# Fitting a minibinder to a bacterial lipocalin-like protein

How can a small protein grip a surface made largely of loops? This site on a bacterial lipocalin-like domain-containing protein mixes greasy side chains with polar and acidic ones. A binder must cover nonpolar surface while compensating any polar groups it strips of water.

Target sequence: MKKKMLAATLLMGLLAACGGNSASIVGSWVEPVPGLEGQVQGIKMEEGGVASSVNMATLVYESWKQEGTKLILTGKSIGNGQTIEFVDTMDIKRLTADSLVLDNQGMEIRYAKQK

Starting binder, 65 residues: DEIFLGETPDGVEFFIRDGKFYLRDGDDVYEINVDNVPDADPDDPKSYLPYLTHVARQIRKQKNQ

Co-folded model of the target and the binder:
């Protein structure tokens, strides 16, 4: 029943095609630091849900989970004399072999895969 | 007298005025406390930009609730 499943999937089709055969989110994803030429920062996501930070001491990622078009990140924010645990749920707007675009409630973060 | 530090792709600006760090998002201006930020160099104000970027994202999240 592949043609009719593809037709039902085609009603949701661009999402399923982009999500179903897209690249894995596993890897090191970096962005330019605004205002600092030549420096990058970001997130390393490992198989099994472990996350860590790339070149960031103030935002320490610990875990990740992908649920459909959502990326759930947990970690700690360090600054202003405090350490604050967080859980952020972001929308995955693009995921390819070399590009990850997240939306955090009106602020897009455009990552490139490191390496 | 403002010293521009950087701007996010979404248009949030970071600057110093009177020795203090600020974030501007449209008409809104916030003074940002940078005490005890790890790996930041007080003699290099741009070393605070990773922290300021995180603060900008948190402020946008609160505004969009």
């Amino acid at each position: 029943m592949k043609k009719k499943m593809l037709a039902a999937t085609l009603l949701m089709g661009l999402l399923a095609a982009c999500g179903g055969n897209s690249a894995s989110i596993v890897g090191s994803w970096v962005e330019p630091v605004p205002g600092l030429e030549g420096q990058v920062q970001g997130i390393k996501m490992e198989e099994g849900g472990v996350a860590s930070s790339v070149n960031m001491a103030t935002l320490v990622y610990e875990s990740w989970k992908q649920e459909g078009t959502k990326l759930i990140l947990t970690g700690k924010s360090i600054g202003n004399g405090q350490t604050i645990e967080f859980v952020d749920t972001m929308d995955i707007k693009r995921l390819t072999a070399d590009s990850l675009v997240l939306d955090n409630q009106g602020m897009e973060i455009r990552y490139a895969k490191q390496k | 007298d403002e010293i521009f530090l950087g701007e996010t792709p979404d248009g949030v600006e970071f600057f110093i005025r009177d020795g203090k760090f600020y974030l501007r998002d449209g008409d809104d201006v916030y003074e940002i406390n940078v005490d005890n930020v790890p790996d930041a160099d007080p003699d290099d104000p741009k070393s605070y930009l990773p922290y300021l970027t995180h603060v900008a994202r948190q402020i946008r999240k609160q505004k969009n609730q």

All structures and binding changes here are computed by a model, not measured. The starting design has no reliably predicted placement on the target. Each candidate makes one substitution in the binder and is compared with the best design so far.

## Threonine 53 to tyrosine

Is tyrosine at this helix position an upgrade for binding?

Prediction: No, it is a sideways move. The aromatic ring offers more surface to bury, but neither version docks convincingly, so no contacts can be assigned. Thr53 stays.

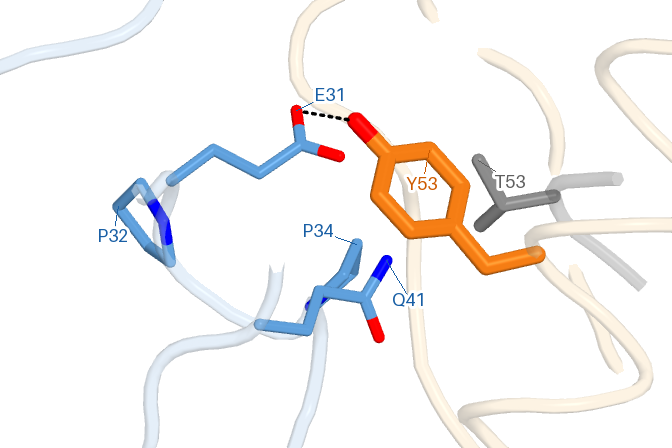
Threonine 53 to tyrosine near target Glu31, Pro32, Pro34 and Gln41, with the old side chain gray, the new one orange and target residues blue. The close-ups each come from a single predicted structure, whose polar contacts are dashed; the text goes by what most predictions agree on, which may be fewer bonds.

## Aspartate 35 to asparagine

Does this loop substitution enhance affinity, reduce it or leave it alone?

Prediction: It is affinity-neutral. Asparagine keeps roughly the same shape without the negative charge, and the binder's placement remains uncertain. Asp35 stays.

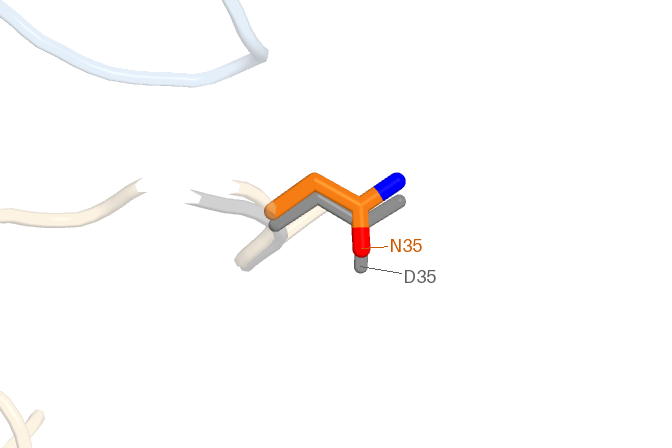
Aspartate 35 to asparagine, with no target residue close enough to draw.

## Arginine 57 to valine

What would you expect valine here in the helix to do to binding?

Prediction: Probably weaken it. Neither version docks reliably, so any reason is an inference: valine gives up reach and positive charge, and its branched shape suits helices poorly. Arg57 stays.

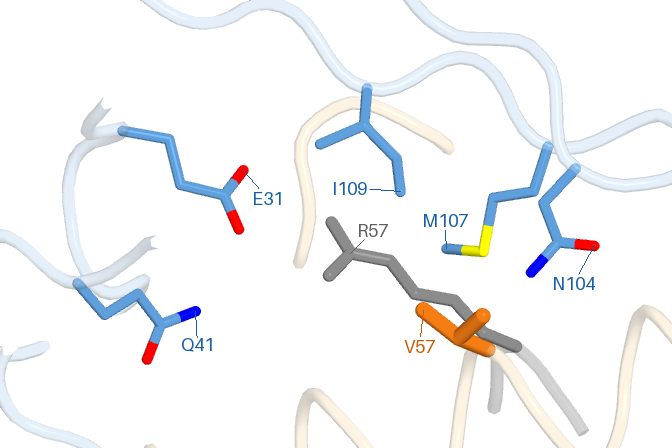
Arginine 57 to valine near target Glu31, Gln41, Asn104, Met107 and Ile109.

## Proline 38 to histidine

How does histidine in this loop affect complex formation?

Prediction: Complex formation is disfavoured. There are no trustworthy contacts to compare, but proline restricts the backbone, and replacing it may loosen the loop. Pro38 stays.

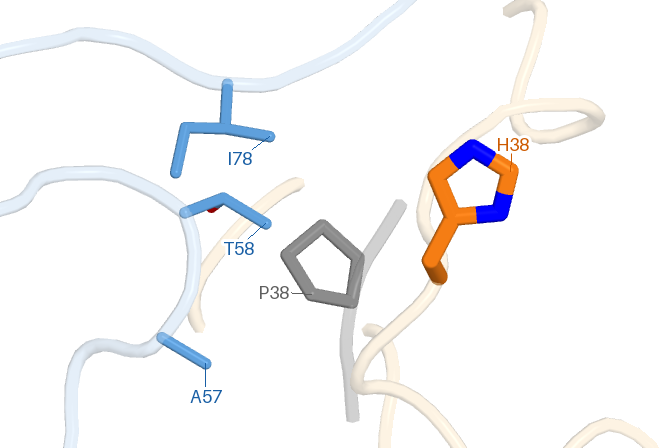
Proline 38 to histidine near target Ala57, Thr58 and Ile78.

## Isoleucine 3 to glutamate

Suppose the first strand takes this substitution. Does binding drop?

Prediction: No, it stays level. Exchanging a greasy side chain for an acid leaves the docking unresolved, with no contacts to interpret. Ile3 stays.

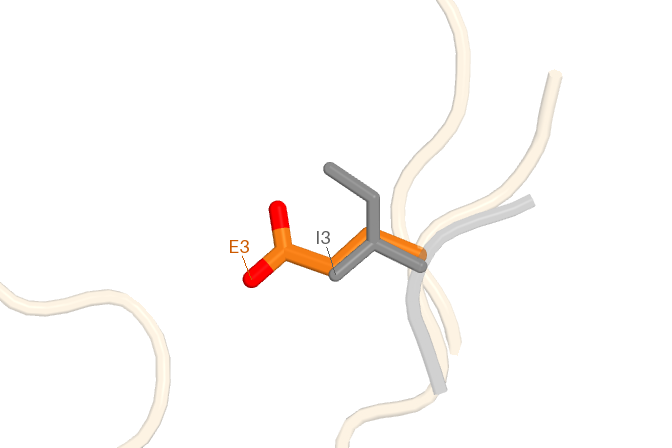
Isoleucine 3 to glutamate, with no target residue close enough to draw.

## Proline 38 to valine

Is valine at this loop position an upgrade?

Prediction: No, it is a downgrade. Placement is again uncertain. Since both polar histidine and nonpolar valine fare worse, proline's ring and backbone constraint may be what matters. Pro38 stays.

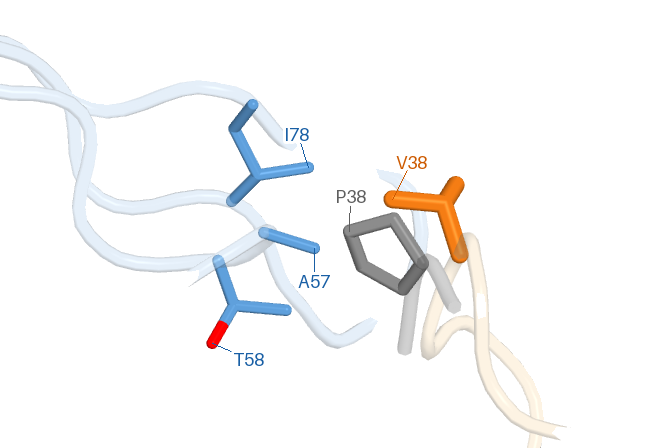
Proline 38 to valine near target Ala57, Thr58 and Ile78.

## Aspartate 10 to glycine

How would you categorise this loop substitution's effect on affinity?

Prediction: Affinity-neutral. Glycine removes a charge and frees the backbone, but the binder still finds no definite position on the target. Asp10 stays.

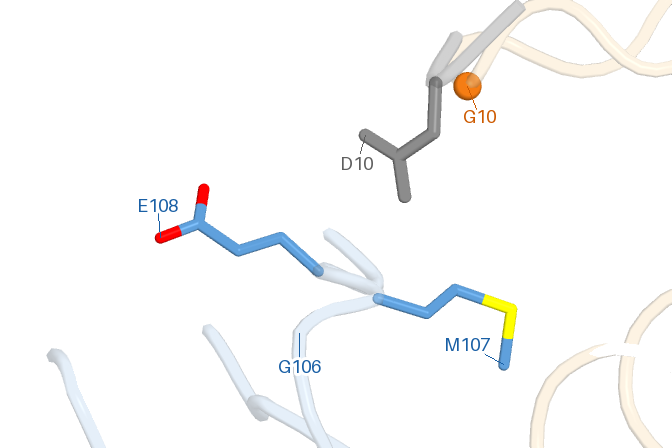
Aspartate 10 to glycine near target Gly106, Met107 and Glu108.

## Glutamate 7 to isoleucine

What, if anything, should isoleucine in the first strand do to binding strength?

Prediction: Probably nothing. Isoleucine generally suits strands, yet the docking is unsettled with either residue. Glu7 stays.

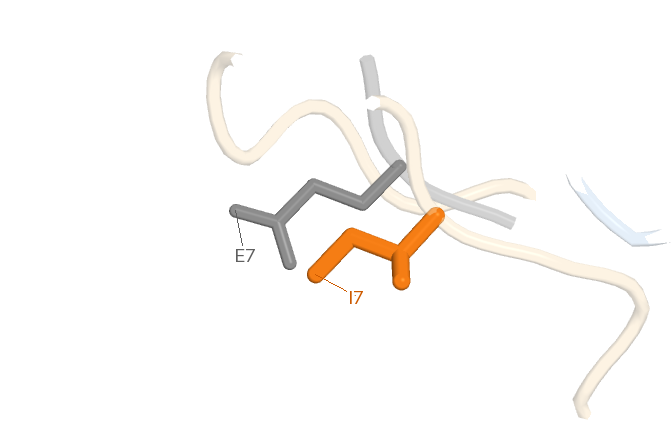
Glutamate 7 to isoleucine, with no target residue close enough to draw.

## Lysine 46 to leucine

What is the outcome for complex formation with leucine at this helix position?

Prediction: The complex is disfavoured. A flexible, charged side chain becomes a greasy one, but without a dependable arrangement for either version, contacts cannot explain the loss. Lys46 stays.

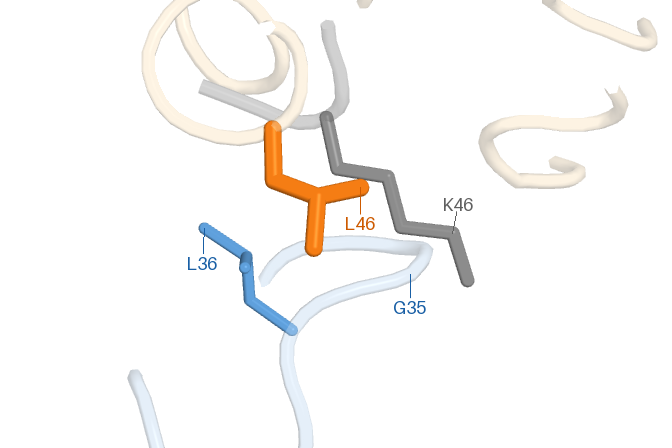
Lysine 46 to leucine near target Gly35 and Leu36.

## Arginine 57 to lysine

Assume lysine is introduced here in the helix. Does binding fall?

Prediction: No, it holds level. The docking remains uncertain, but lysine is tolerated where valine is not, suggesting that length, positive charge or compatibility with the helix matters. Arg57 stays.

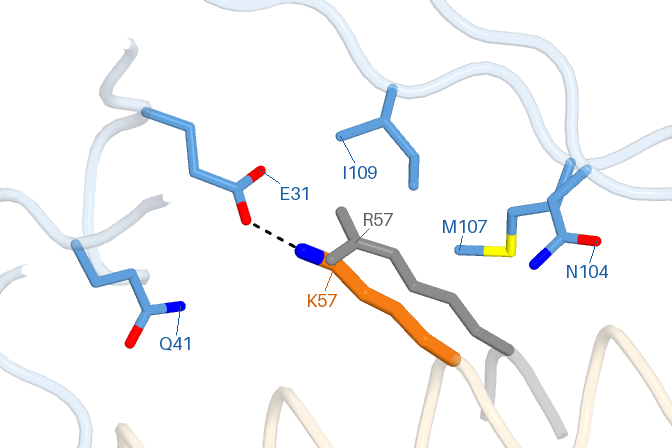
Arginine 57 to lysine near target Glu31, Gln41, Asn104, Met107 and Ile109.

## Glycine 6 to alanine

Does alanine in the first strand improve on the best design so far?

Prediction: Yes, it is an upgrade. The glycine version has no settled placement, whereas the alanine version docks with Ala6 against target Pro34. A methyl group is a natural partner for proline's nonpolar ring, and it may also steady the strand. Ala6 is carried forward.

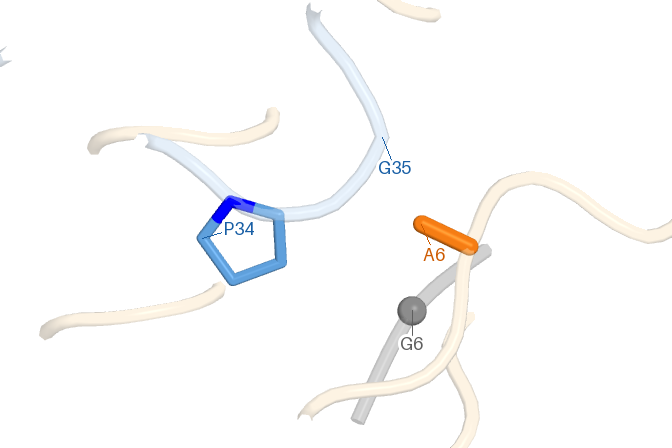
Glycine 6 to alanine near target Pro34 and Gly35.

## Glutamate 7 to glutamine

Is this strand substitution affinity-enhancing, affinity-reducing or affinity-neutral?

Prediction: Affinity-neutral. Both side chains only graze target Pro34. Together with the earlier isoleucine result, this suggests that the interface asks little of position 7. Glu7 stays.

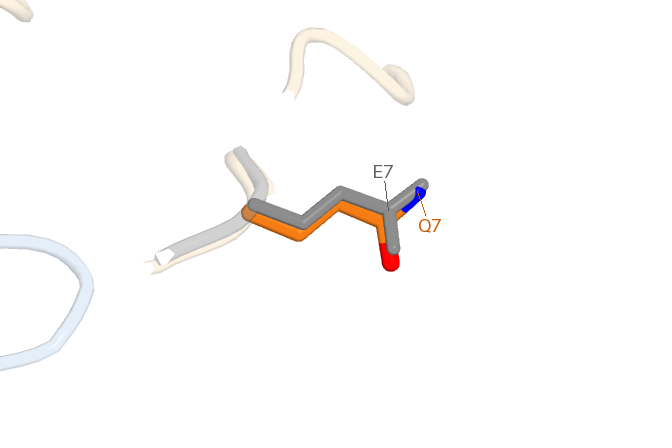
Glutamate 7 to glutamine, with no target residue close enough to draw.

## Threonine 8 to tyrosine

What would you expect tyrosine at this strand position to do to binding?

Prediction: Probably weaken it. Thr8 rests against target Pro34, and with Tyr8 the binder loses its well-defined placement. The large ring plausibly cannot fit where compact threonine does. Thr8 stays.

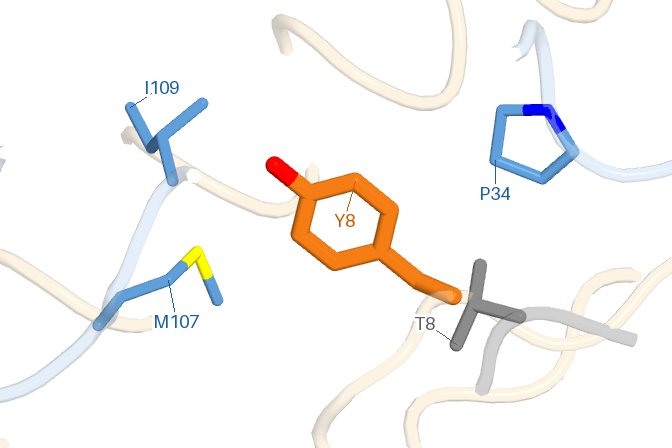
Threonine 8 to tyrosine near target Pro34, Met107 and Ile109.

## Tyrosine 51 to aspartate

How does aspartate at this helix position affect complex formation?

Prediction: Complex formation is strongly favoured. Tyr51 simply leans on target Thr58. Asp51 nestles against target Met56, Ala57 and Thr58, hydrogen-bonding to the backbone of Ala57 and Thr58 and to the Thr58 side chain. A short carboxylate is well suited to accepting bonds from a loop's backbone NH groups and a nearby hydroxyl, which probably explains much of the gain.

The smaller residue may also let the helix settle differently. Binder Pro50 now meets target Asn55, while binder Thr53 and His54 gain hydrogen bonds to target Gln41 and Thr58, respectively. In exchange, binder Pro38 leaves target Thr58, and binder Asn64 loses its hydrogen bond to the backbone of target Gln105. Asp51 is carried forward alongside Ala6.

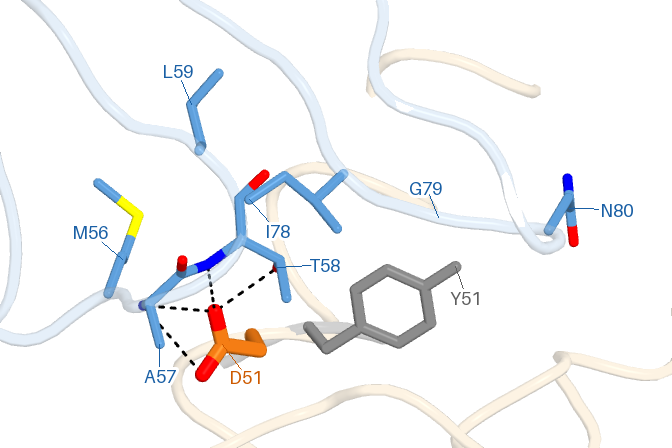
Tyrosine 51 to aspartate near target Met56, Ala57, Thr58 and Leu59.

## Asparagine 36 to aspartate

Suppose this loop amide becomes an acid. Does binding drop?

Prediction: No, it rises. Asn36 only brushes target Thr58, Ile78 and Gly81. Asp36 sits against target Ile78 and Gly79 and hydrogen-bonds to the backbone of target Asn80 and Gly81. The two side chains are similar in size, so the likely advantage is that both aspartate oxygens can accept bonds from backbone NH groups. Binder Lys46 loses contact with target Leu36, but the balance is favourable, and Asp36 is carried forward.

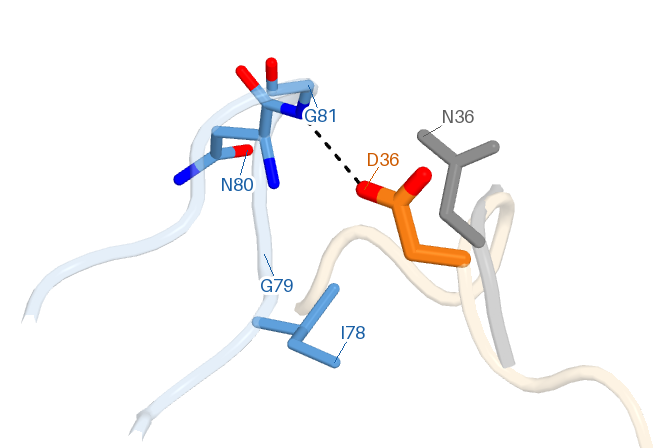
Asparagine 36 to aspartate near target Ile78, Gly79, Asn80 and Gly81.

## Asparagine 33 to serine

Is serine in this loop an upgrade over the best design so far?

Prediction: No, it is a sideways move. Asn33 hydrogen-bonds to target Asn80, which the shorter serine scarcely reaches. That bond apparently adds little, perhaps because water can replace it. Asn33 stays.

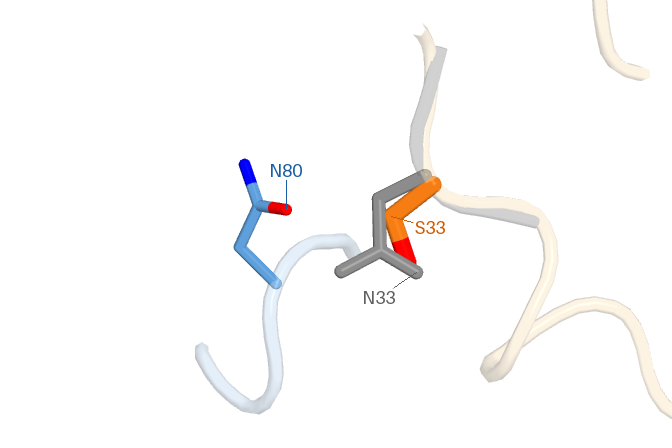
Asparagine 33 to serine near target Asn80.

## Leucine 5 to lysine

How would you categorise the effect of lysine in the first strand?

Prediction: Strongly affinity-reducing. Leu5 only skims target Gly35, and Lys5 makes no lasting target contact, so direct contacts do not explain so large a loss. Elsewhere, binder Lys46 regains target Leu36, but hydrogen bonds disappear between the binder's Pro50 backbone and target Gln41, and between binder His54 and target Thr58. Leucine may support the binder's own fold, holding the helix in position. Leu5 stays.

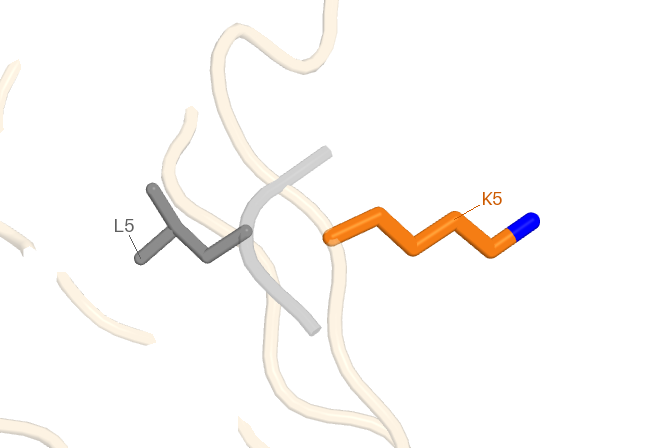
Leucine 5 to lysine, with no target residue close enough to draw.

## The resulting design

The best design overall combines glycine 6 to alanine, tyrosine 51 to aspartate and asparagine 36 to aspartate. It is predicted to bind far better than the start, with a confidently modelled interface.

Final binder: DEIFLAETPDGVEFFIRDGKFYLRDGDDVYEINVDDVPDADPDDPKSYLPDLTHVARQIRKQKNQ

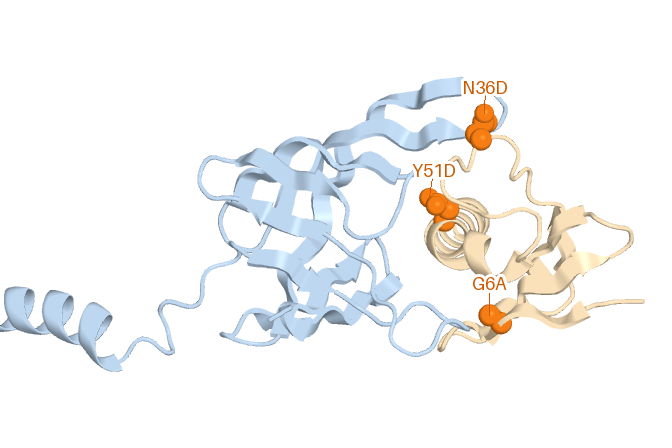
The whole final complex, with the target pale blue, the binder pale orange and side chains that differ from the start as orange spheres.

## What this target wants from a binder

The predictions favour short acidic side chains facing the backbone of target loops: binder Asp51 at target Ala57 and Thr58, and binder Asp36 at target Asn80 and Gly81. Against target Pro34, they favour compact residues, represented by binder Ala6 and Thr8.

The binder's helix carries most of the remaining modelled interface. Its nonpolar Leu49 and Pro50 cover the target loop around Leu36, while its polar Thr53 and His54 bond to target Gln41 and Thr58. Binder Arg57 and Lys61 form salt bridges with target Glu31 and Asp88, respectively, and join binder Arg60 in lying against target Met107. Long, basic side chains suit this mixture of acid and grease, although of these only position 57 is varied, and before the binder docks reliably.

The predictions also favour keeping binder Pro38, which rests on target Ala57, and binder Leu5, despite its minimal target contact. They argue against tyrosine at positions 8 and 51, valine at 57, leucine at 46, histidine or valine at 38, and especially lysine at 5.